# Reading an antibody interface on a bacterial endonuclease

The antibody Fv studied here covers a mixed surface on its target, a bacterial endonuclease: a hydrophobic helix face, a strand bearing an acidic side chain, and the neighboring loops.

Target sequence: MSYKVYILKSPSFNRYYIGHSADVIKRLFEHNSRKVKSTKAFVPWEIVYTEFFESKSEAFEREMQIKRYKSGEAFKKLISSARRDG

Starting design: VH: QVQLVQSGAEVKKPGASVKVSCKASGYIFILRALHWVRQAPGQGLEWMGYIYPLIDQTKYNEKFKGKATMTSDTSASTAYMELSSLRSDDTAVYYCARRRYSISAFGYWGQGTTVTVSS VL: DIVMTQSPSTLSASVGDRVTITCKASQSISDYLAWYQQKPGKAPKLLISDASTLQSGVPSRFSGSGSGTEFTLTISSLQPDDFATYFCQQSQSAPKTFGQGTKLEIK

Backbone model:
């Protein structure tokens, strides 16, 4: 079972959300369908970062680490490292 | 590479409609909103709105509500914009555009579709 | 709607000149400001995002600065390829709005 840490951007409100999921596309759909209390006010959301992990606990640890950046320089560096679309 | 390829130029009479297409490639089509921007001759750029195929959601600039209808065909990775009840002041180049991955600005643009409305 | 006002509307300059284009927002847009270059018959090309972030492949003679309501695009040493129209665009709130453009012409 694989897990991903993901970061979403709300381009209309310039907000970010950080989470983990085994199925980021399904989770993205849930966010954009207003099914998630913390994000429903800022729909629509687009993925701006993903990072693969072998286990849920590793993904959770990474999510917490990224949340500790609090949108500072480390956070900005992280999401700018994913600047190329593919 | 991300590419946005638009349909060809159109010449229409007042009162007609036109449907402009934007075929996307190089990314997963449903995961990004596709925006439409117009530019009248010799004029600046105007944001018209977007379609987000994941949830079939559209948002329109109020100026273009009732004029523009944005749709998509996920199986063809193609977005459409239909302009109805054309008038001469609808003469413009119409672009589709997409945000670059992590920023709000438009880093990918179609080549533009010229729509000319003349009597 | 947030109104974006560019100045000057037209700028005549020579190769090698330092040029500055200003963009003012009718209300604070933080740093959610982009600059585009457009040549006749072509789509806009993104130069700078987030007020100051130079896009990949854009020459380093281009730079952007500002936050809040006032922003500048600077070309440090004008080259022949730089004669074009320049637009700013805010993405703080919908509807996204563009400045009216600054046409940079050869003197």
């Amino acid at each position: 079972m694989s897990y991903k840490v993901y970061i979403l951007k709300s381009p209309s409100f310039n907000r970010y959300y950080i989470g983990h999921s085994a199925d980021v596309i399904k989770r993205l759909f849930e966010h954009n369908s207003r099914k998630v209390k913390s994000t429903k006010a800022f729909v629509p959301w687009e993925i701006v970062y993903t990072e693969f992990f072998e286990s849920k606990s590793e993904a959770f640890e990474r999510e917490m680490q990224i949340k500790r950046y609090k949108s500072g320089e480390a956070f900005k560096k992280l999401i700018s490292s994913a600047r190329r679309d593919g | 590479q991300v590419q946005l390829v638009q349909s060809g130029a159109e010449v229409k009479k007042p009162g007609a409609s036109v449907k402009v297409s934007c075929k996307a490639s190089g990314y997963i089509f449903i995961l990004r909103a596709l925006h439409w921007v117009r530019q009248a001759p010799g004029q600046g750029l105007e944001w018209m709105g977007y379609i987000y195929p994941l949830i079939d959601q559209t948002k329109y600039n109020e100026k273009f509500k009732g004029k523009a209808t944005m749709t998509s065909d996920t199986s063809a990775s193609t977005a459409y914009m239909e302009l109805s009840s054309l008038r001469s002041d609808d003469t413009a180049v119409y672009y589709c555009a997409r945000r670059r991955y992590s920023i709000s600005a438009f880093g990918y643009w179609g080549q533009g579709t010229t729509v000319t409305v003349s009597s | 709607d947030i109104v974006m006002t560019q100045s000057p509307s037209t700028l005549s300059a020579s190769v090698g000149d330092r040029v500055t284009i200003t963009c003012k927002a009718s209300q604070s847009i933080s740093d959610y400001l982009a600059w585009y270059q457009q040549k006749p018959g072509k789509a806009p090309k993104l130069l700078i995002s987030d007020a100051s972030t130079l896009q990949s492949g854009v020459p380093s003679r281009f730079s952007g600065s500002g936050s809040g309501t006032e922003f500048t695009l600077t070309i440090s040493s004008l080259q022949p390829d730089d004669f074009a129209t320049y637009f700013c665009q805010q993405s703080q709130s919908a509807p996204k709005t563009f400045g009216q453009g600054t046409k940079l012409e050869i003197k």

Every structure and outcome below reflects how a predictive model sees the interface, and none was measured at the bench. Binder residues are marked heavy or light and numbered sequentially along each chain. Each mutant is built from and compared with the template, the best design so far.

## Heavy L54F+I103L

Heavy L54 rests against target L28 and F29, while heavy I103 grazes target K9. What do phenylalanine and leucine do in their places?

Result: Predicted binding is stronger, and this mutant becomes the template. Heavy F54 keeps both contacts and adds target I25, while heavy L103 remains peripheral. The ring probably covers the hydrophobic helix face better, though neither edit is tested alone.

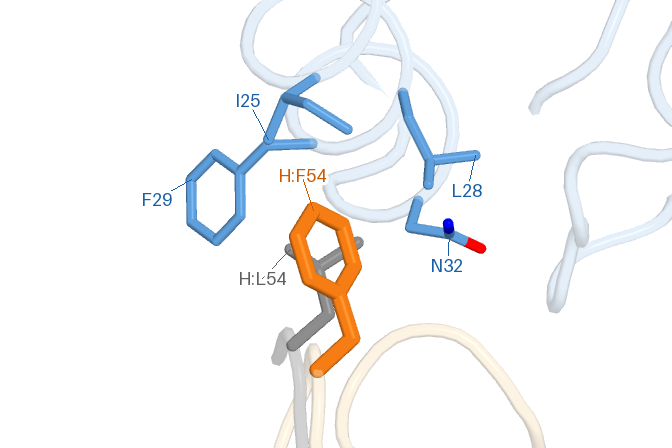
Heavy L54F with target I25, L28, F29 and N32 (old side chain gray, new orange, target blue). In every panel, a dashed line is a polar contact in that particular model; the text follows the consensus of the predictions, so the two can differ.

## Heavy L31F+S102R

Heavy L31 touches target I25. Heavy S102 meets target V48 and I79, and its backbone hydrogen-bonds to K9. How do larger side chains fare?

Result: The mutant ranks far lower. The binder adopts another pose, with heavy F31 lacking steady contact and heavy R102 lying along target Y49 to F52. Either edit could have disturbed the original fit.

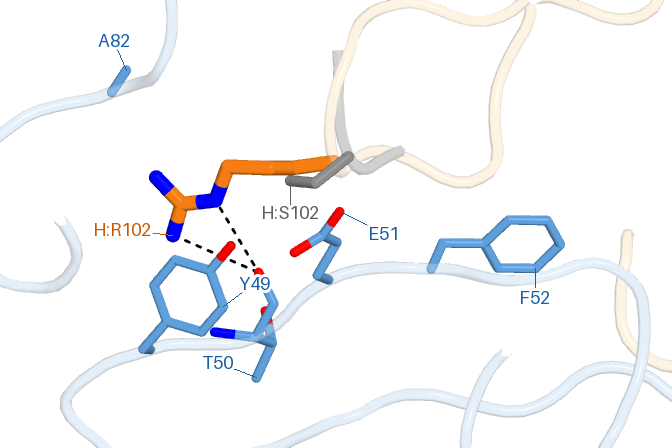
Heavy S102R with target Y49, T50, E51 and F52, the template overlaid on the mutant's pose.

## Heavy F54P+Y101L

Heavy F54 covers target I25, L28 and F29, and heavy Y101 touches target A82. What follows from proline and leucine here?

Result: Computed binding goes down sharply, and no reliable pose emerges. Proline removes the aromatic ring and may distort CDR-H2, but the leucine could also contribute.

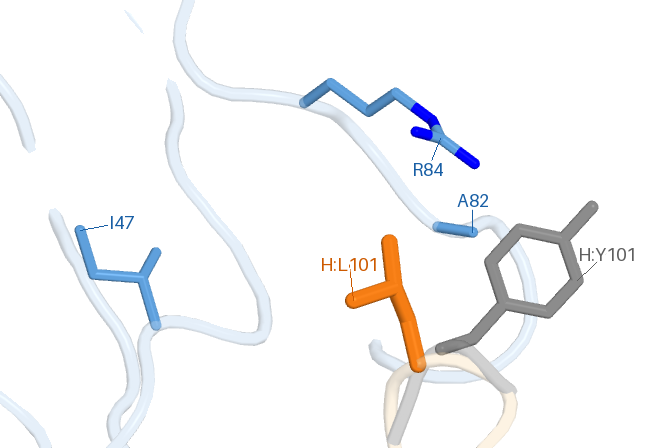
Heavy Y101L overlaid on the template's pose, with target I47, A82 and R84.

## Heavy Y52V

Heavy Y52 lies across target P44, W45 and E46, hydrogen-bonding to the W45 backbone. How does valine compare?

Result: Predicted binding is far weaker, and the binder cannot be placed with confidence. Valine is short and has no hydroxyl, so it probably supplies neither the broad packing nor the hydrogen bond.

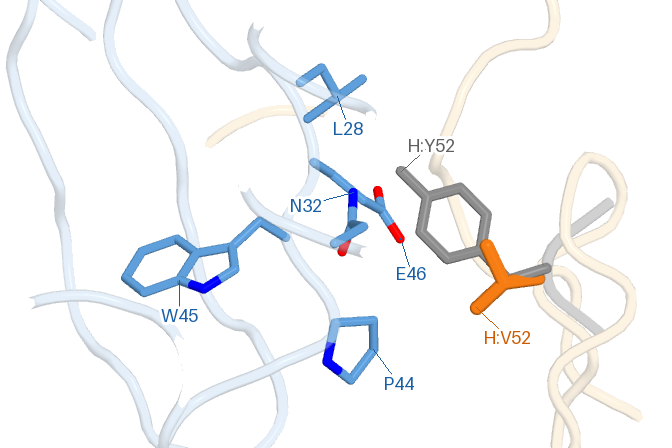
Heavy Y52V overlaid on the template's pose, with target P44, W45 and E46.

## Heavy Y50L

Heavy Y50, in CDR-H2, only brushes target S12 and P44. What happens with leucine?

Result: The edit is computed to be highly unfavorable. The pose changes, leaving heavy L50 faintly touching target E54. The old contacts hardly explain this; perhaps the tyrosine supports the surrounding binder loops.

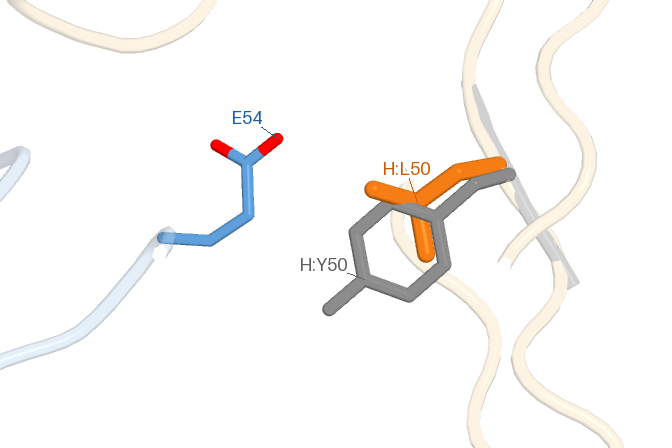
Heavy Y50L with target E54, the template overlaid on the mutant's pose.

## Heavy A33M

Heavy A33, in CDR-H1, hydrogen-bonds through its backbone to target E46. What does methionine change?

Result: Computed binding goes up, and the edit joins the template. Heavy M33 keeps that bond and packs against target P11, P44 and E46, while heavy R32 gains a salt bridge to target D85. The flexible side chain likely fills space that alanine leaves empty.

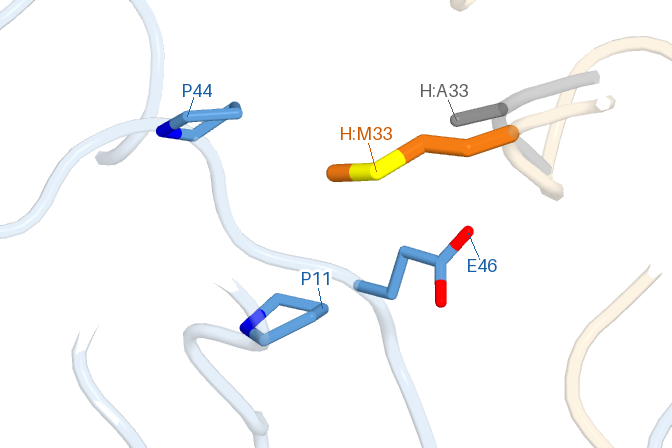
Heavy A33M with target P11, P44 and E46.

## Heavy F54L+S104D

Heavy F54 spans target I25, L28 and F29, and heavy S104 hydrogen-bonds to target N14. How do leucine and aspartate perform?

Result: The pair is expected to reduce affinity greatly. Heavy L54 trades target I25 for N32. Heavy D104 forms a salt bridge with target K9 instead of bonding to N14, and heavy S102 loses target K9 and V48. The new charge pair apparently cannot offset these losses.

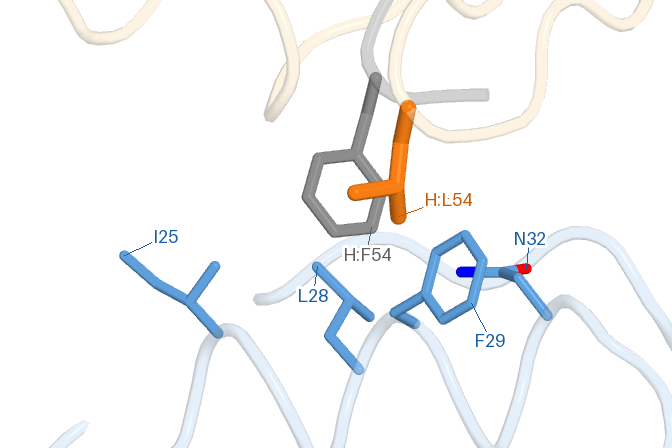
Heavy F54L with target I25, L28, F29 and N32.

## Heavy M33W+F54L

Heavy M33 sits against target P11, P44 and E46, and heavy F54 against target I25, L28 and F29. What if the first grows and the second shrinks?

Result: Predicted binding is much weaker. Heavy W33 retains methionine's partners, but heavy L54 holds only target L28, and heavy Y52 loses target E46. Reduced helix coverage, crowding by tryptophan, or both may be responsible.

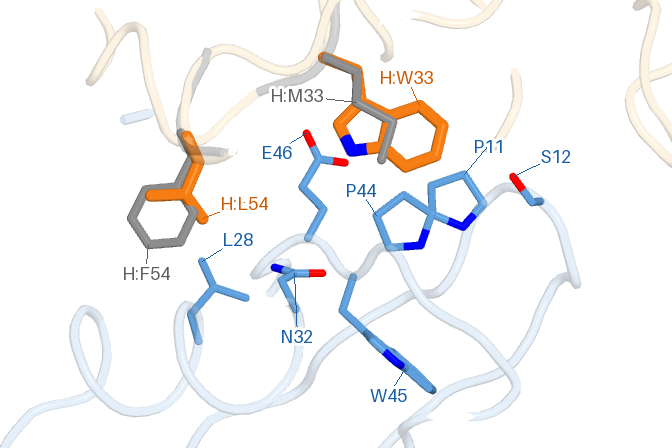
Heavy M33W+F54L with target P11, L28, P44 and E46.

## Heavy R100V

Heavy R100, in CDR-H3, just reaches target D85. What is the effect of uncharged valine?

Result: The ranking holds about level, and the template is kept. Heavy V100 has no persistent contact, while heavy S102 gains a hydrogen bond to the target I79 backbone. The arginine's charge seems to contribute little.

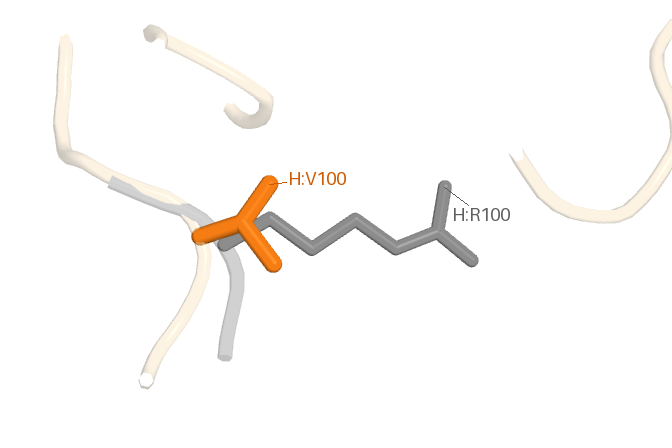
Heavy R100V, with no target residue close enough to draw.

## Heavy S102G

Heavy S102 packs against target V48 and I79, and its backbone bonds to K9 and Y16. What does removing its side chain do?

Result: Computed binding scarcely moves, so serine stays. Heavy G102 keeps only the bond to target Y16, and heavy R32 loses its salt bridge to target E46. The contacts do not explain why this costs so little.

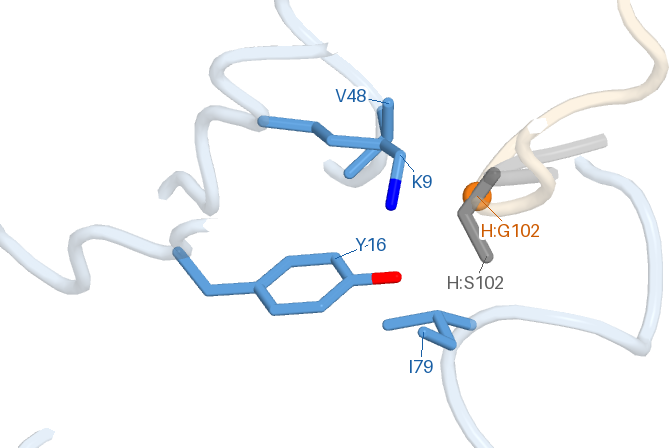
Heavy S102G with target K9, Y16, V48 and I79.

## Heavy I55A+Y101T

Heavy I55 touches target N32. Heavy Y101 now leans on target R83, with a backbone hydrogen bond to D85. How do smaller residues fare?

Result: The mutant ranks alongside the template and is not adopted. Heavy A55 still reaches target N32, while heavy T101 touches target V48 and hydrogen-bonds to D85 and the R84 backbone. Losses elsewhere, including heavy R32's salt bridge to target D85, may cancel these gains.

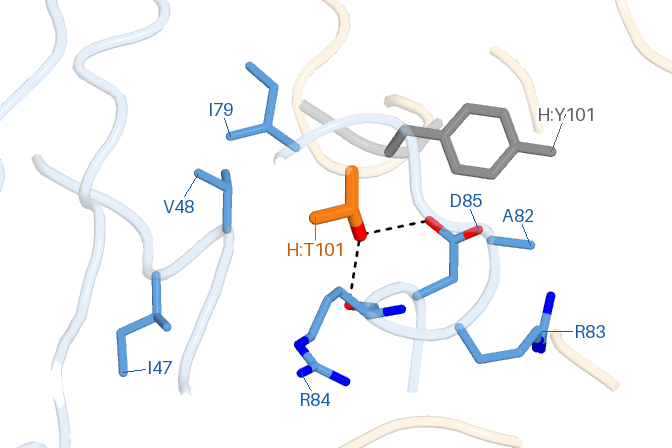
Heavy Y101T with target V48, R83, R84 and D85.

## Light Q55D

Light Q55, in CDR-L2, makes no lasting target contact. Does a negative charge here matter?

Result: Predicted binding is essentially unchanged, and the template stands. Light D55 also finds no partner, probably because it lies too far from the target.

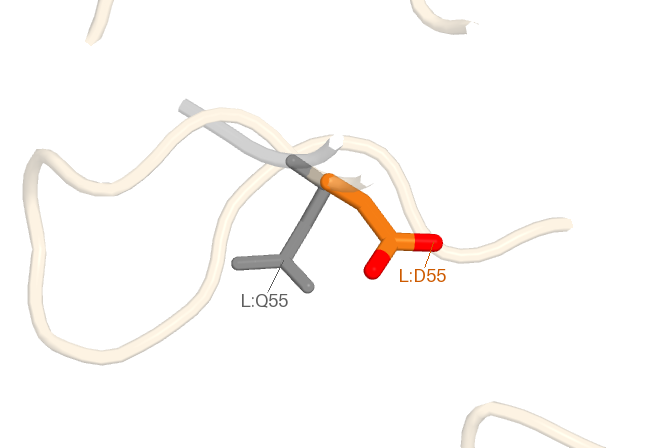
Light Q55D, with no target residue close enough to draw.

## Light K96W

Light K96, in CDR-L3, has no stable partner on the target. What does a large aromatic residue bring?

Result: The edit is computed to be roughly neutral and is set aside. Light W96 skims target P11 and S12, while heavy R32 and R99 lose their salt bridges to target E46. Those bridges may matter less than they appear to.

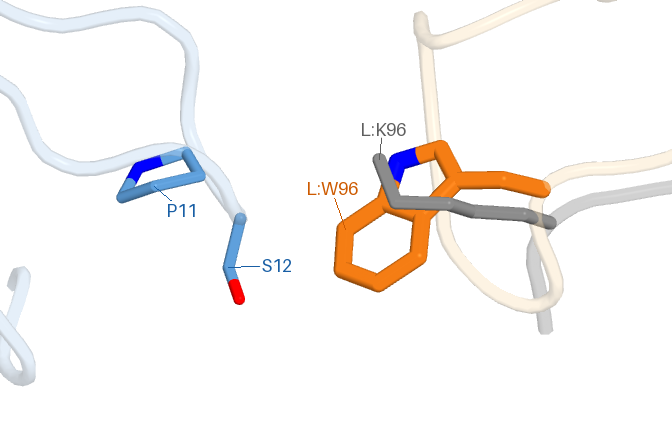
Light K96W with target P11 and S12.

## Heavy S102Y

Heavy S102 contacts target V48 and I79, with backbone bonds to K9 and Y16. How does tyrosine compare?

Result: Expected affinity stays about the same, as does the template. Heavy Y102 lies against target V48, I79 and S80 without the backbone bonds, and heavy Y108 reaches target D85. Added packing may balance lost hydrogen bonding.

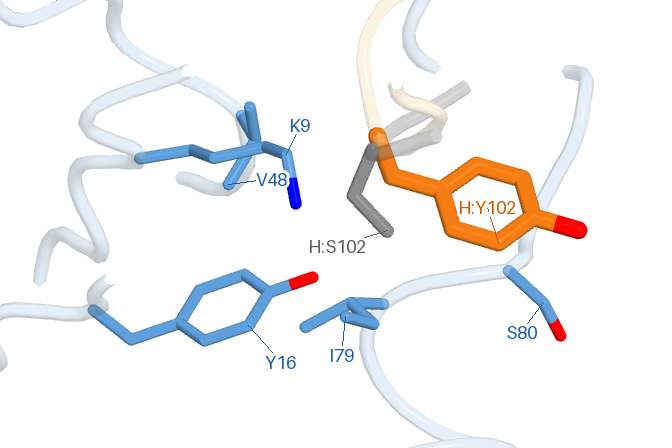
Heavy S102Y with target K9, Y16, V48, I79 and S80.

## Light Q55D+A94L

Neither light Q55 nor light A94 steadily touches the target. What happens with aspartate and leucine together?

Result: The ranking is much the same, and neither edit is retained. Light L94 now meets target S12, while light D55 stays unengaged. A small polar serine probably offers leucine little hydrophobic surface to bury.

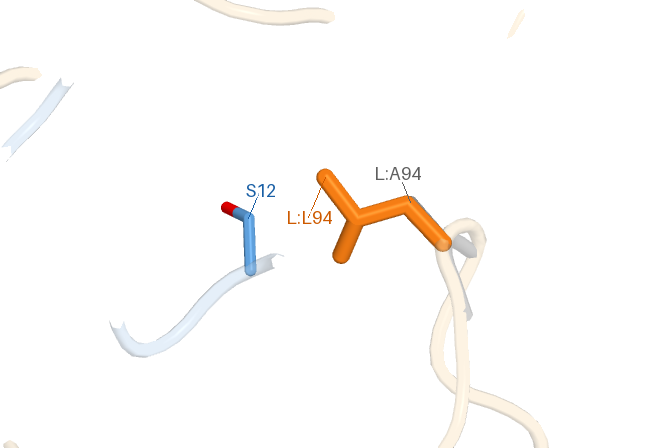
Light A94L with target S12.

## Heavy R100V+S102G

Heavy R100 grazes target D85, and heavy S102 engages target K9, Y16, V48 and I79. How do valine and glycine behave in combination?

Result: Computed binding remains comparable, leaving the template in place. Heavy V100 has no steady partner, and heavy G102 bonds only to target Y16. Neighboring contacts shift, but as in the single mutants, both original side chains appear dispensable.

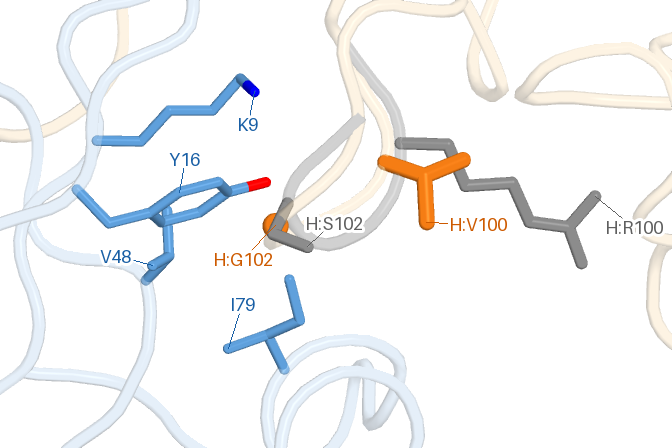
Heavy R100V+S102G with target K9, Y16, V48 and I79.

## Light S56R

Light S56, in CDR-L2, makes glancing contact with target R83. What does arginine do?

Result: Predicted binding shows no clear change, and the edit is not kept. Light R56 forms no lasting contact, perhaps turning toward solvent and away from the target's like charge.

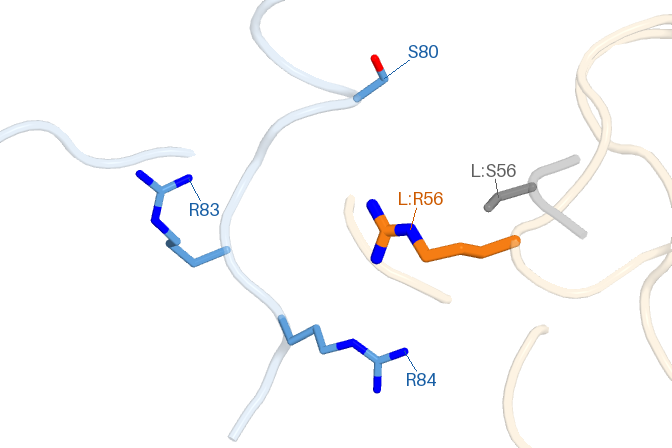
Light S56R with target S80, R83 and R84.

## The resulting design

The best design carries heavy A33M+L54F+I103L. It ranks far higher than the start, and its interface is predicted with confidence.

Final sequence: VH: QVQLVQSGAEVKKPGASVKVSCKASGYIFILRMLHWVRQAPGQGLEWMGYIYPFIDQTKYNEKFKGKATMTSDTSASTAYMELSSLRSDDTAVYYCARRRYSLSAFGYWGQGTTVTVSS VL: DIVMTQSPSTLSASVGDRVTITCKASQSISDYLAWYQQKPGKAPKLLISDASTLQSGVPSRFSGSGSGTEFTLTISSLQPDDFATYFCQQSQSAPKTFGQGTKLEIK

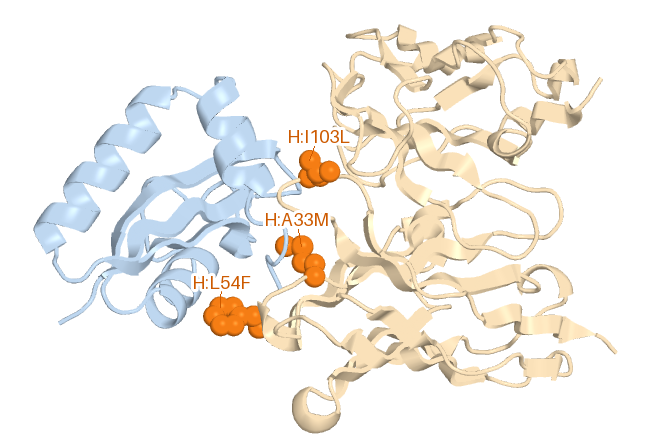
The whole complex, with the target pale blue, the binder pale orange and side chains that differ from the start as orange spheres.

## What this target wants from a binder

The predictions favor hydrophobic coverage of two target patches. At P11, P44 and E46, they favor flexible methionine at heavy 33 beside tyrosine at heavy 52, which also hydrogen-bonds to the target W45 backbone. At target I25, L28 and F29, they point to phenylalanine at heavy 54, although that position never changes alone.

Around this core, heavy R32, R98 and R99 pair with the target's acidic E46 or D85, though individual bridges can lapse at little computed cost. Heavy S104, light Y32 and light S91 engage target N14. Heavy 55, 100, 101 and 102 each tolerate some substitution, and the light edits tried bring no predicted gain.

The predictions argue against replacing heavy Y50 or Y52 with smaller aliphatic residues, even though heavy Y50 scarcely meets the target. They also disfavor heavy L31F+S102R and every tested pair that removes heavy F54, without showing which edit in each pair is responsible.